Researcher: The target is the contact-dependent growth inhibition system immunity protein from Streptomyces.

Target sequence: MTSVNRCRRCDQGRIVACRVRGRQDRVLVCEECDTVWESDQAPQATPPHLILEEYLARFGLPGLWSELEWLEAAPLPEAIRNLAGGYFHQDYDLDSGTPRQAVEAYGDEEPPEAVAALRAAVTELLAANPSERELARLWLGQAGAAYDPRDEGITMSRWFGLVLKVMEERE

Starting minibinder sequence: PNYINPYLYLRRLFRKADPGDVAMFRYVHGRLEQIMREIDRYGVEISEADARAIRELYDAAAAAIAAN

Structure prediction before any mutation:
């Protein structure tokens, strides 16, 4: 049976249940085409009303996914929290130089069990075939990392692939 | 404001410091004191587990200073 989370409009995107930041309004939004459904009764049962930018404009908000609170977000693995917070803080580039060097610092400085935990967490994360937006929310939003791989043209999935590779090189 | 990420960074510095690196322990201790004061002053909501972790590192840094 096809998942009810598949976007009926574009037939490609996953539908995410969200709440507008600071409000009680619940919406369903397609990750791929930004189509919004305002009904919370049956997903996609009504015709789409707006795209995300138009919907958020009603509240005077910028048309950004960061204005949405995800209602069913995946939990942040502790190992990824530790990497982001300890090694990708505001001034990480002064400490480590490049993003790869910061990941290498985790592998060199942390005990073997922490290296294994990060490898396992990233492996499990990627095995779930997460969307780029979900990975960005996890790394930049939930974990608060100060490095956005996308600024360098690197997809979030490739970034986590690099993290995994560095950890594997140390086991 | 995110006080957890600064804590995680300070924990990293503390763990990697040589046992006699009193300057590093004083730095970590002072930064954690500032973080705890700001959390209290602004009434920042923080989980019991995170608040305890911050306090424990603060106490560990104080002990490391005293050991030297």
């Amino acid at each position: 049976m096809t998942s009810v989370n598949r976007c009926r409009r574009c037939d490609q995107g996953r539908i995410v249940a969200c709440r507008v930041r600071g409000r009680q309004d619940r919406v369903l939004v397609c990750e791929e085409c930004d189509t919004v459904w305002e009904s919370d009764q049956a997903p996609q049962a009504t015709p789409p009303h707006l795209i995300l930018e138009e919907y958020l404009a009603r509240f005077g908000l910028p048309g950004l996914w960061s204005e949405l609170e995800w209602l069913e977000a995946a939990p942040l693995p502790e190992a990824i929290r530790n990497l982001a917070g300890g090694y990708f803080h505001q001034d990480y580039d002064l400490d480590s130089g490049t993003p790869r060097q910061a990941v290498e610092a985790y592998g060199d400085e942390e005990p073997p069990e922490a290296v294994a935990a990060l490898r396992a967490a990233v492996t499990e994360l990627l095995a779930a075939n997460p969307s780029e937006r979900e990975l960005a929310r996890l790394w930049l939003g939930q974990a608060g990392a100060a490095y956005d791989p996308r600024d360098e043209g690197i997809t979030m999935s490739r970034w986590f692939g690099l993290v995994l590779k560095v950890m594997e090189e140390r086991e | 404001p995110n006080y957890i990420n600064p804590y995680l960074y300070l924990r990293r510095l503390f763990r990697k410091a040589d046992p006699g690196d009193v300057a590093m322990f004083r730095y970590v201790h002072g930064r954690l004191e500032q973080i705890m004061r700001e959390i209290d002053r602004y009434g920042v909501e923080i989980s019991e587990a995170d608040a305890r972790a911050i306090r424990e590192l603060y106490d560990a840094a104080a002990a490391a200073i005293a050991a030297n």

Modeller: Every structure and binding effect discussed here is a computed prediction, not a measurement.

Researcher: I'm deciding whether to order the N5A mutant. Does it bind better or worse than the starting design?

Modeller: Much worse; predicted binding drops sharply. Asn5, in the binder's first helix, rests on the target's Gly85 and hydrogen bonds to the backbone of Ala143 and Gly144. Alanine cannot make those bonds, and the mutant has no reliable docked position. This particular sequence seems to depend on them, so the starting design remains the parent sequence.

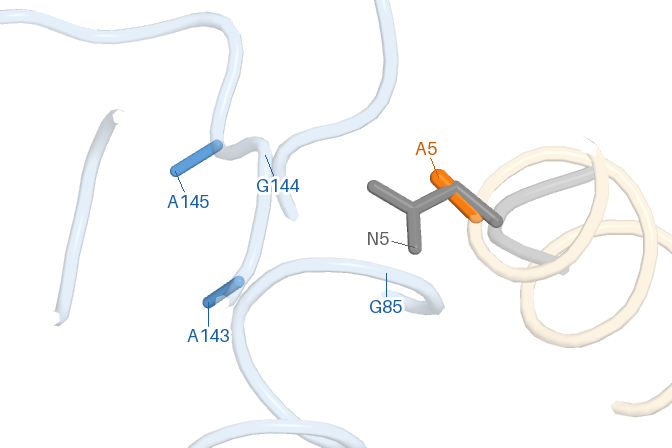
N5A near target Gly85, Ala143 and Gly144, with the old side chain gray, the new one orange and target residues blue. Throughout, dashed lines are the polar contacts of just the one model drawn; only those that persist from model to model count as bonds in the text.

Researcher: What happens to affinity when K16F is introduced?

Modeller: Predicted affinity falls steeply. Lys16, further along the first helix, lies against the target's Glu109 and forms a salt bridge with it. Phenylalanine offers bulk but no charge, which may be why no convincing complex emerges. Lysine stays.

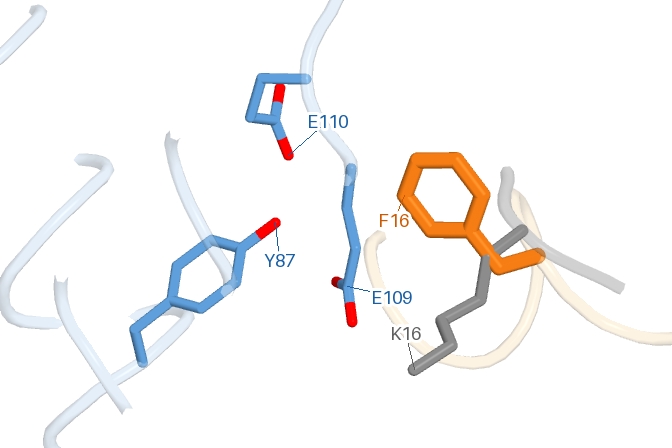
K16F near target Tyr87, Glu109 and Glu110.

Researcher: Are I4V, N5L and R12F together expected to increase affinity?

Modeller: No; a large decrease is expected, and the binder's placement becomes uncertain. In the first helix, Ile4 only grazes the target's Arg81, but Arg12 does three jobs: it hydrogen bonds to the target's Gly86 backbone, packs against Tyr87 and pairs with Glu109. Phenylalanine could supply only the packing, while leucine removes Asn5's hydrogen bonds. The blame cannot be divided, and none is kept.

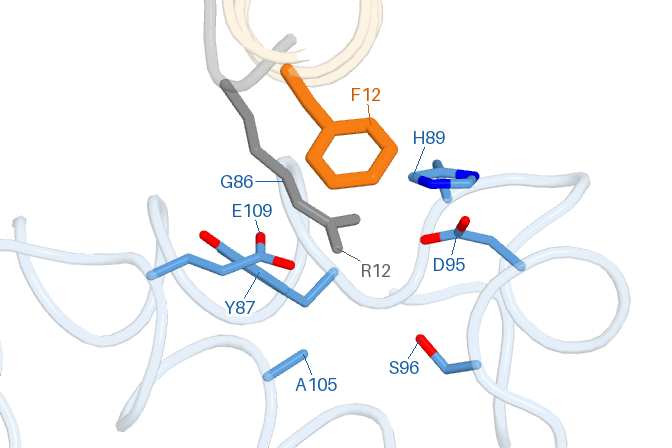
R12F near target Gly86, Tyr87 and Glu109.

Researcher: Is binding lost with K16E?

Modeller: Yes, predicted binding declines heavily, with no dependable pose. Glutamate puts a negative charge where the binder's lysine pairs with the target's Glu109, probably turning attraction into repulsion. The parent sequence is unchanged.

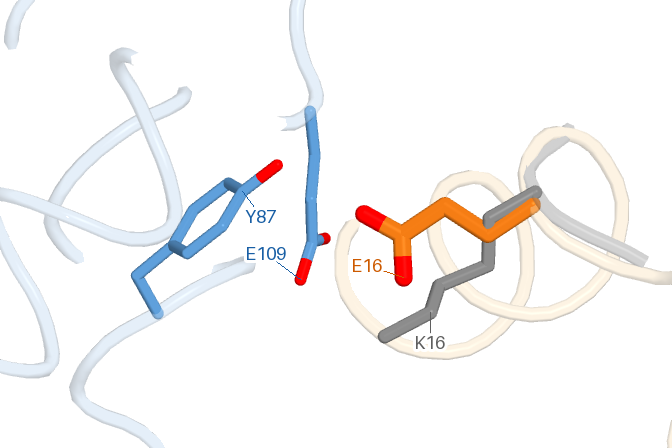
K16E overlaid on the parent's pose, near target Tyr87 and Glu109.

Researcher: How would K16H change the interaction?

Modeller: It is predicted to weaken it greatly, again leaving the docking unresolved. Histidine is shorter than lysine and mostly uncharged at neutral pH, so it is a poor partner for the target's Glu109. With the phenylalanine and glutamate results, this suggests the position needs a positive charge on a long side chain. Lys16 is retained.

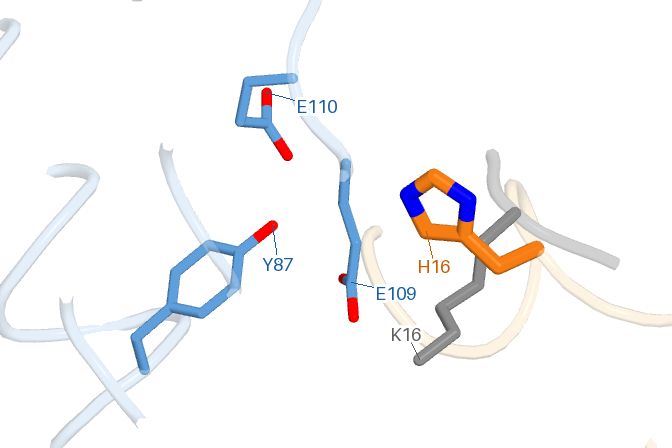
K16H near target Tyr87, Glu109 and Glu110.

Researcher: Would L8F with D40R be considered an affinity-maturing change?

Modeller: Yes, the pair is predicted to mature affinity. Leu8, in the first helix, touches the target's Arg81 and Gly85. Phenylalanine keeps both and also reaches Glu78 and Asn82. A broad ring plausibly suits this helical surface, where glycine leaves room. The binder's Arg11, which hydrogen bonds to Asn82 in the starting design, also gains a salt bridge to Glu78.

Position 40, in the second helix, makes no lasting target contact with either side chain. The contacts point toward Phe8, but its effect is not isolated. Both substitutions enter the parent sequence.

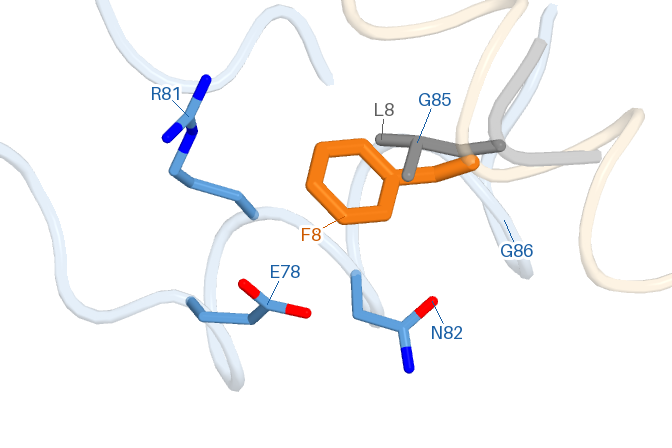
L8F near target Glu78, Arg81, Asn82 and Gly85.

Researcher: I'm considering a mutant with N2R, N5Y and F8L. Does it bind better or worse than the parent sequence?

Modeller: Far worse in the prediction, and it has no trustworthy placement. The binder's Asn2, in the opening loop, only brushes target residues Gln142 to Gly144. Tyrosine may crowd the backbone that Asn5 bonds to, and leucine gives up Phe8's wider coverage. Any of the three could contribute, and all are dropped.

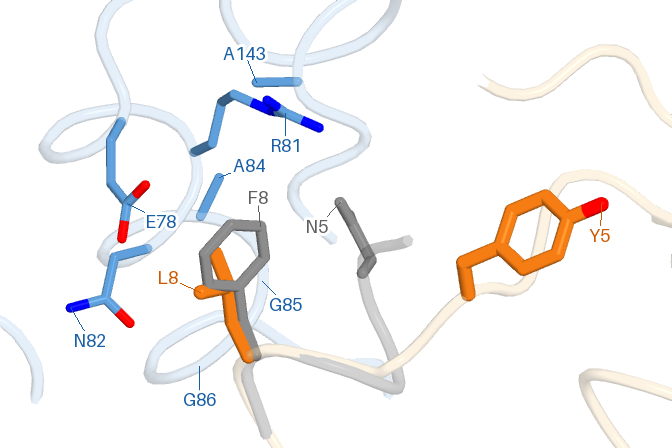
N5Y and F8L overlaid on the parent's pose, near target Glu78, Arg81, Gly85 and Ala143.

Researcher: What happens to affinity with R12Y and K16Q?

Modeller: Computed affinity falls a long way, and no clear binding arrangement remains. Both new side chains can hydrogen bond, but neither is positively charged, so the target's Glu109 loses both its salt-bridge partners. Polarity alone appears insufficient, and the parent sequence stands.

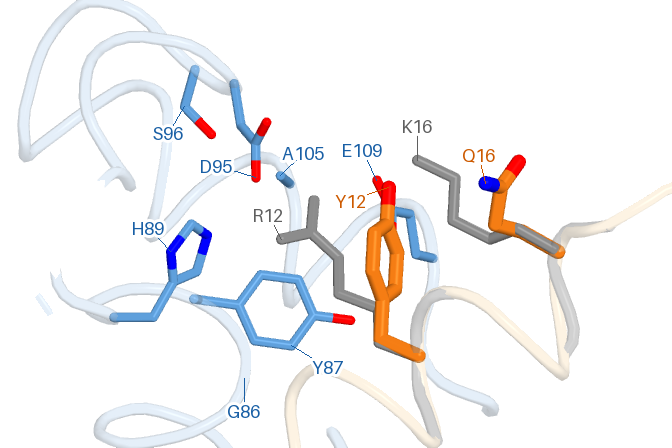
R12Y and K16Q overlaid on the parent's pose, near target Gly86, Tyr87 and Glu109.

Researcher: Is the combination of N5F, R11I and D50A expected to increase affinity?

Modeller: No; a major decrease is expected, with the pose left in doubt. Three polar anchors become hydrophobic: Asn5's backbone bonds, Arg11's salt bridge to the target's Glu78, and the salt bridge from Asp50, in the binder's third helix, to the target's Arg81. Their separate costs are unknown, and none is adopted.

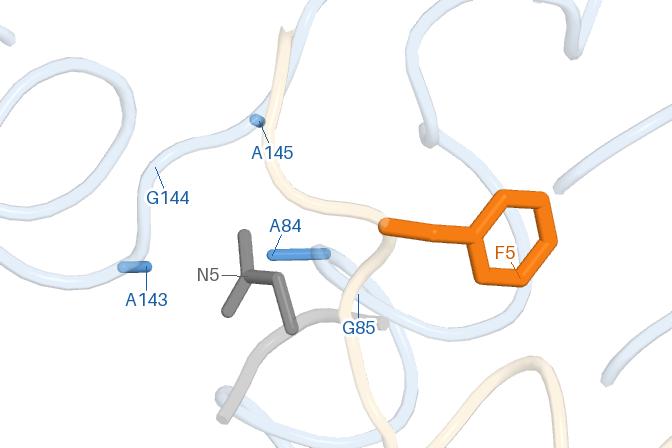
N5F overlaid on the parent's pose, near target Gly85, Ala143 and Gly144.

Researcher: Is binding lost with P1Q, I46V and A62G?

Modeller: No, the prediction is a gain. None of the original residues holds a steady target contact. Gln1, at the binder's tip, just skims the target's Arg21 and Glu69, while Val46 in a loop and Gly62 in the third helix still make no lasting contact. The contacts don't explain the improvement. All three join the parent sequence.

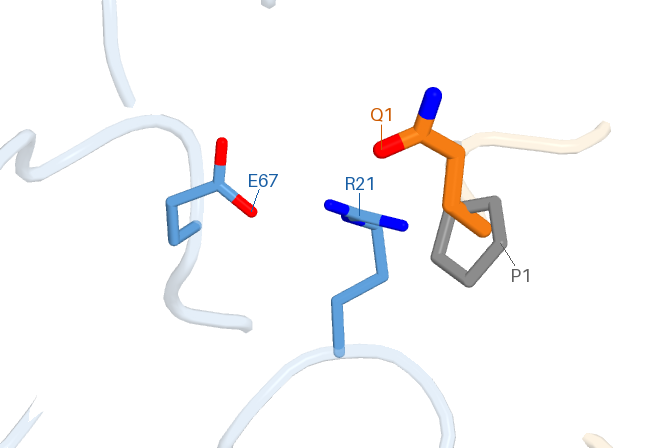
P1Q near target Arg21 and Glu67, with the old binder overlaid on the new pose.

Researcher: How would Q1Y with R11Q change the interaction?

Modeller: They would weaken it substantially, by prediction. Tyr1 loses glutamine's faint contacts. Gln11 only grazes the target's Asn82, whereas Arg11 forms a salt bridge with Glu78. Losing that charge pair is the likelier cause, although the two substitutions are not separated. Neither is kept.

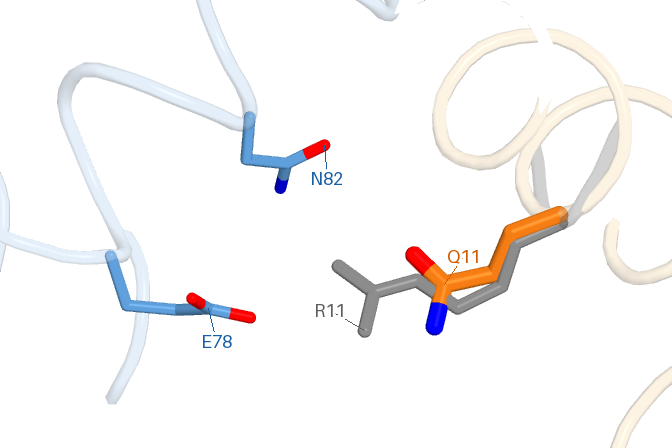
R11Q near target Glu78 and Asn82.

Researcher: Would R12Q be considered affinity-maturing?

Modeller: No, it severely erodes predicted affinity, and the binder no longer docks with confidence. Here position 12 changes alone. Glutamine lacks arginine's reach and its flat, charged tip, which probably let one side chain engage the target's Gly86, Tyr87 and Glu109 together. Arg12 stays.

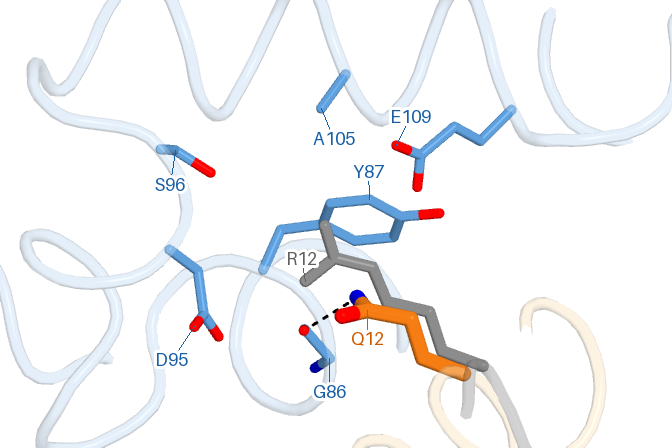
R12Q near target Gly86, Tyr87 and Glu109.

Researcher: Suppose I order R12L, R15E and D50K together. Is that mutant better or worse?

Modeller: Much worse; modelled binding drops, without a credible pose. Leucine removes Arg12's polar contacts. Arg15, also in the first helix, pairs with the target's Glu110, and Asp50 with its Arg81, so reversing those two charges would set like against like. Each is a plausible liability, and the parent sequence carries on without them.

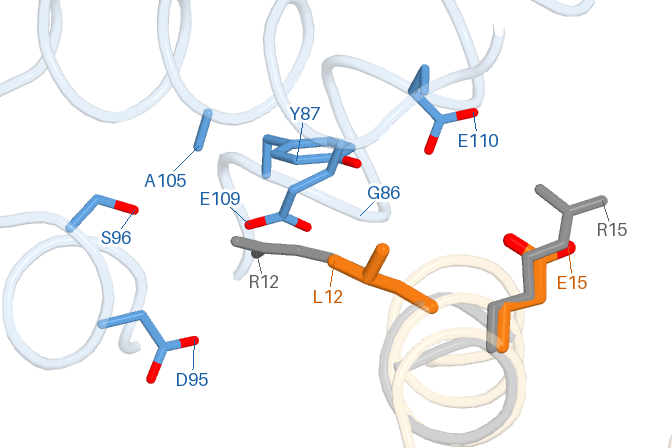
R12L and R15E overlaid on the parent's pose, near target Tyr87, Glu109 and Glu110.

Researcher: What happens to affinity when Y9K is introduced?

Modeller: Predicted affinity falls sharply. Tyr9, in the first helix, packs against the target's His89 and hydrogen bonds to Asp95. Lysine still touches His89 and swaps that bond for a salt bridge to Asp91, while the binder's Asn5 gains packing on Gly144. New contacts need not mean a better interface: a flexible chain may cover this spot less well than a rigid ring. Tyrosine remains.

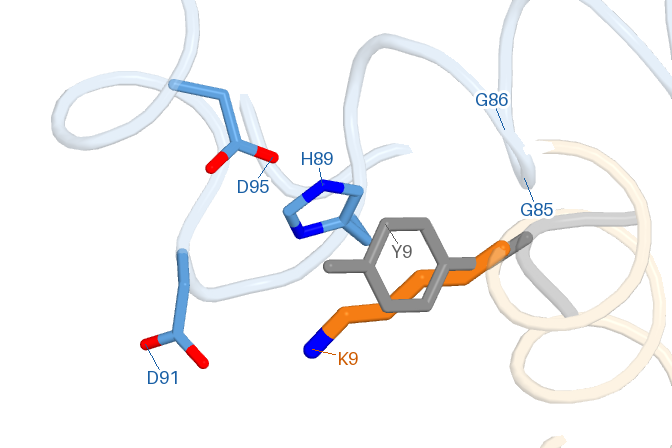
Y9K near target His89, Asp91 and Asp95.

Researcher: Is N5A expected to increase affinity in the current parent sequence?

Modeller: Yes, an increase is expected. Ala5 gives up asparagine's backbone bonds and its contact with the target's Gly85, and packs on Gly144. The binder's Asn2 now hydrogen bonds to the backbone of the target's Gly141 and Gln142 and also rests on Gly144. A small residue may let the binder's tip settle closer, with Asn2 taking over the bonding.

The same substitution is strongly unfavorable in the starting design's prediction, so its effect depends on the surrounding sequence. Which intervening substitution makes the difference is unknown. Ala5 is carried forward.

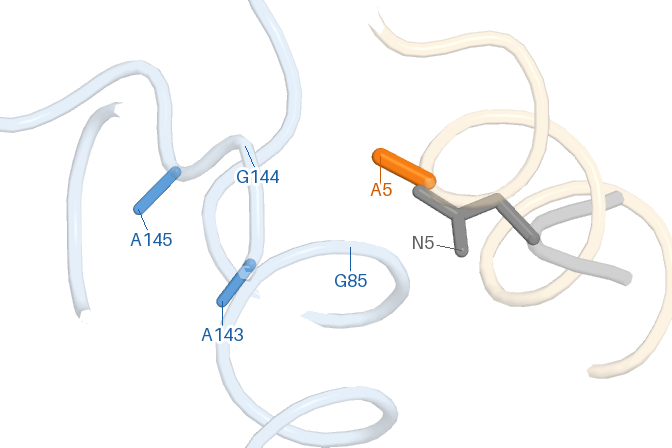
N5A near target Gly85, Ala143 and Gly144.

Researcher: Is binding lost with A5S, F8L and E45R?

Modeller: Yes, predicted binding declines steeply, and no pose is convincing. Serine adds a hydroxyl where Ala5 meets the target's Gly144, and leucine shrinks Phe8's footprint on the helix from Glu78 to Gly85. The binder's Glu45, in a loop, has no stable target contact to lose. The first two are the more obvious suspects, but all three are discarded.

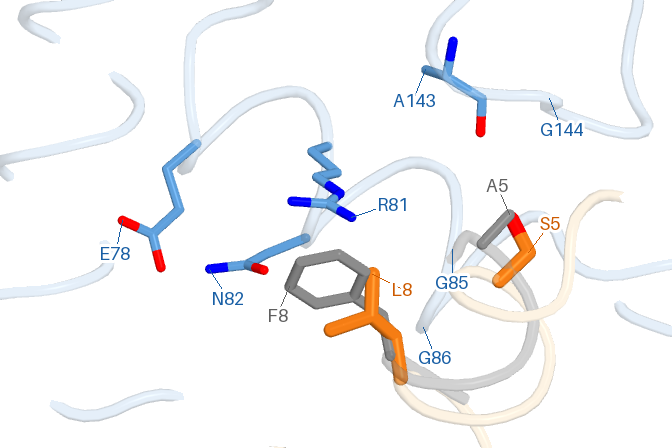
F8L and A5S near target Glu78, Arg81, Gly85 and Gly144.

Researcher: How would N2L with F8R change the interaction?

Modeller: They are predicted to weaken it greatly, leaving the binder's position uncertain. Leucine cannot reproduce Asn2's bonds to the target's Gly141 and Gln142. Arginine replaces Phe8's ring with a positive charge beside the target's Arg81, and nearby Glu78 apparently does not rescue the mutant. Either substitution could be responsible, and neither is kept.

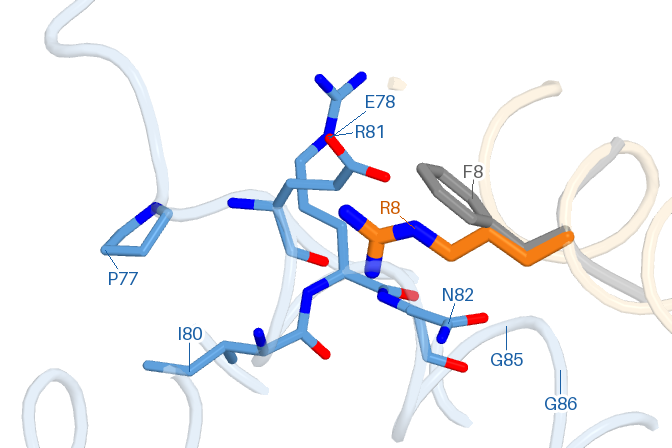
F8R overlaid on the parent's pose, near target Glu78, Arg81, Asn82 and Gly85.

Researcher: Which design is best overall?

Modeller: The one carrying P1Q, N5A, L8F, D40R, I46V and A62G. It is predicted to bind far better than the starting design, with a confidently modelled interface.

Final sequence: QNYIAPYFYLRRLFRKADPGDVAMFRYVHGRLEQIMREIRRYGVEVSEADARAIRELYDAAGAAIAAN

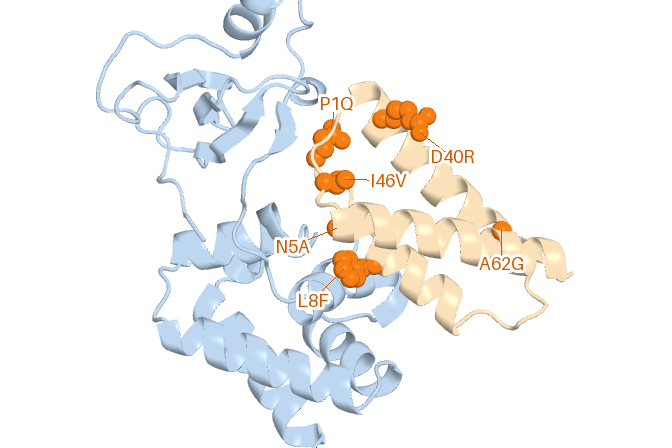
The final complex, with the target pale blue, the binder pale orange and side chains that differ from the start as orange spheres.

Researcher: What does this target want from a binder?

Modeller: The predictions favor a first helix that combines positive charges with aromatic packing. The binder's Arg12 and Lys16 pair with the target's Glu109, and Arg12 also engages Gly86 and Tyr87. Tyr9 covers the target's Gly86 and His89, while Phe8 spreads over Glu78, Arg81, Asn82 and Gly85. The binder's Arg11 pairs with Glu78, and its Asp50 and Ile4 meet Arg81 through charge and packing respectively. Single substitutions directly support positions 9, 12 and 16, while the evidence for 4, 8, 11 and 50 comes from combinations.

At the binder's tip, the predictions favor a side chain that bonds to the target's backbone around Gly141 to Gly144: Asn5 initially, or Asn2 alongside a small Ala5 in the final sequence. They argue against removing or reversing the paired charges, replacing either aromatic ring with a flexible chain, putting bulk at position 5, or assuming that a substitution behaves alike in every parent sequence.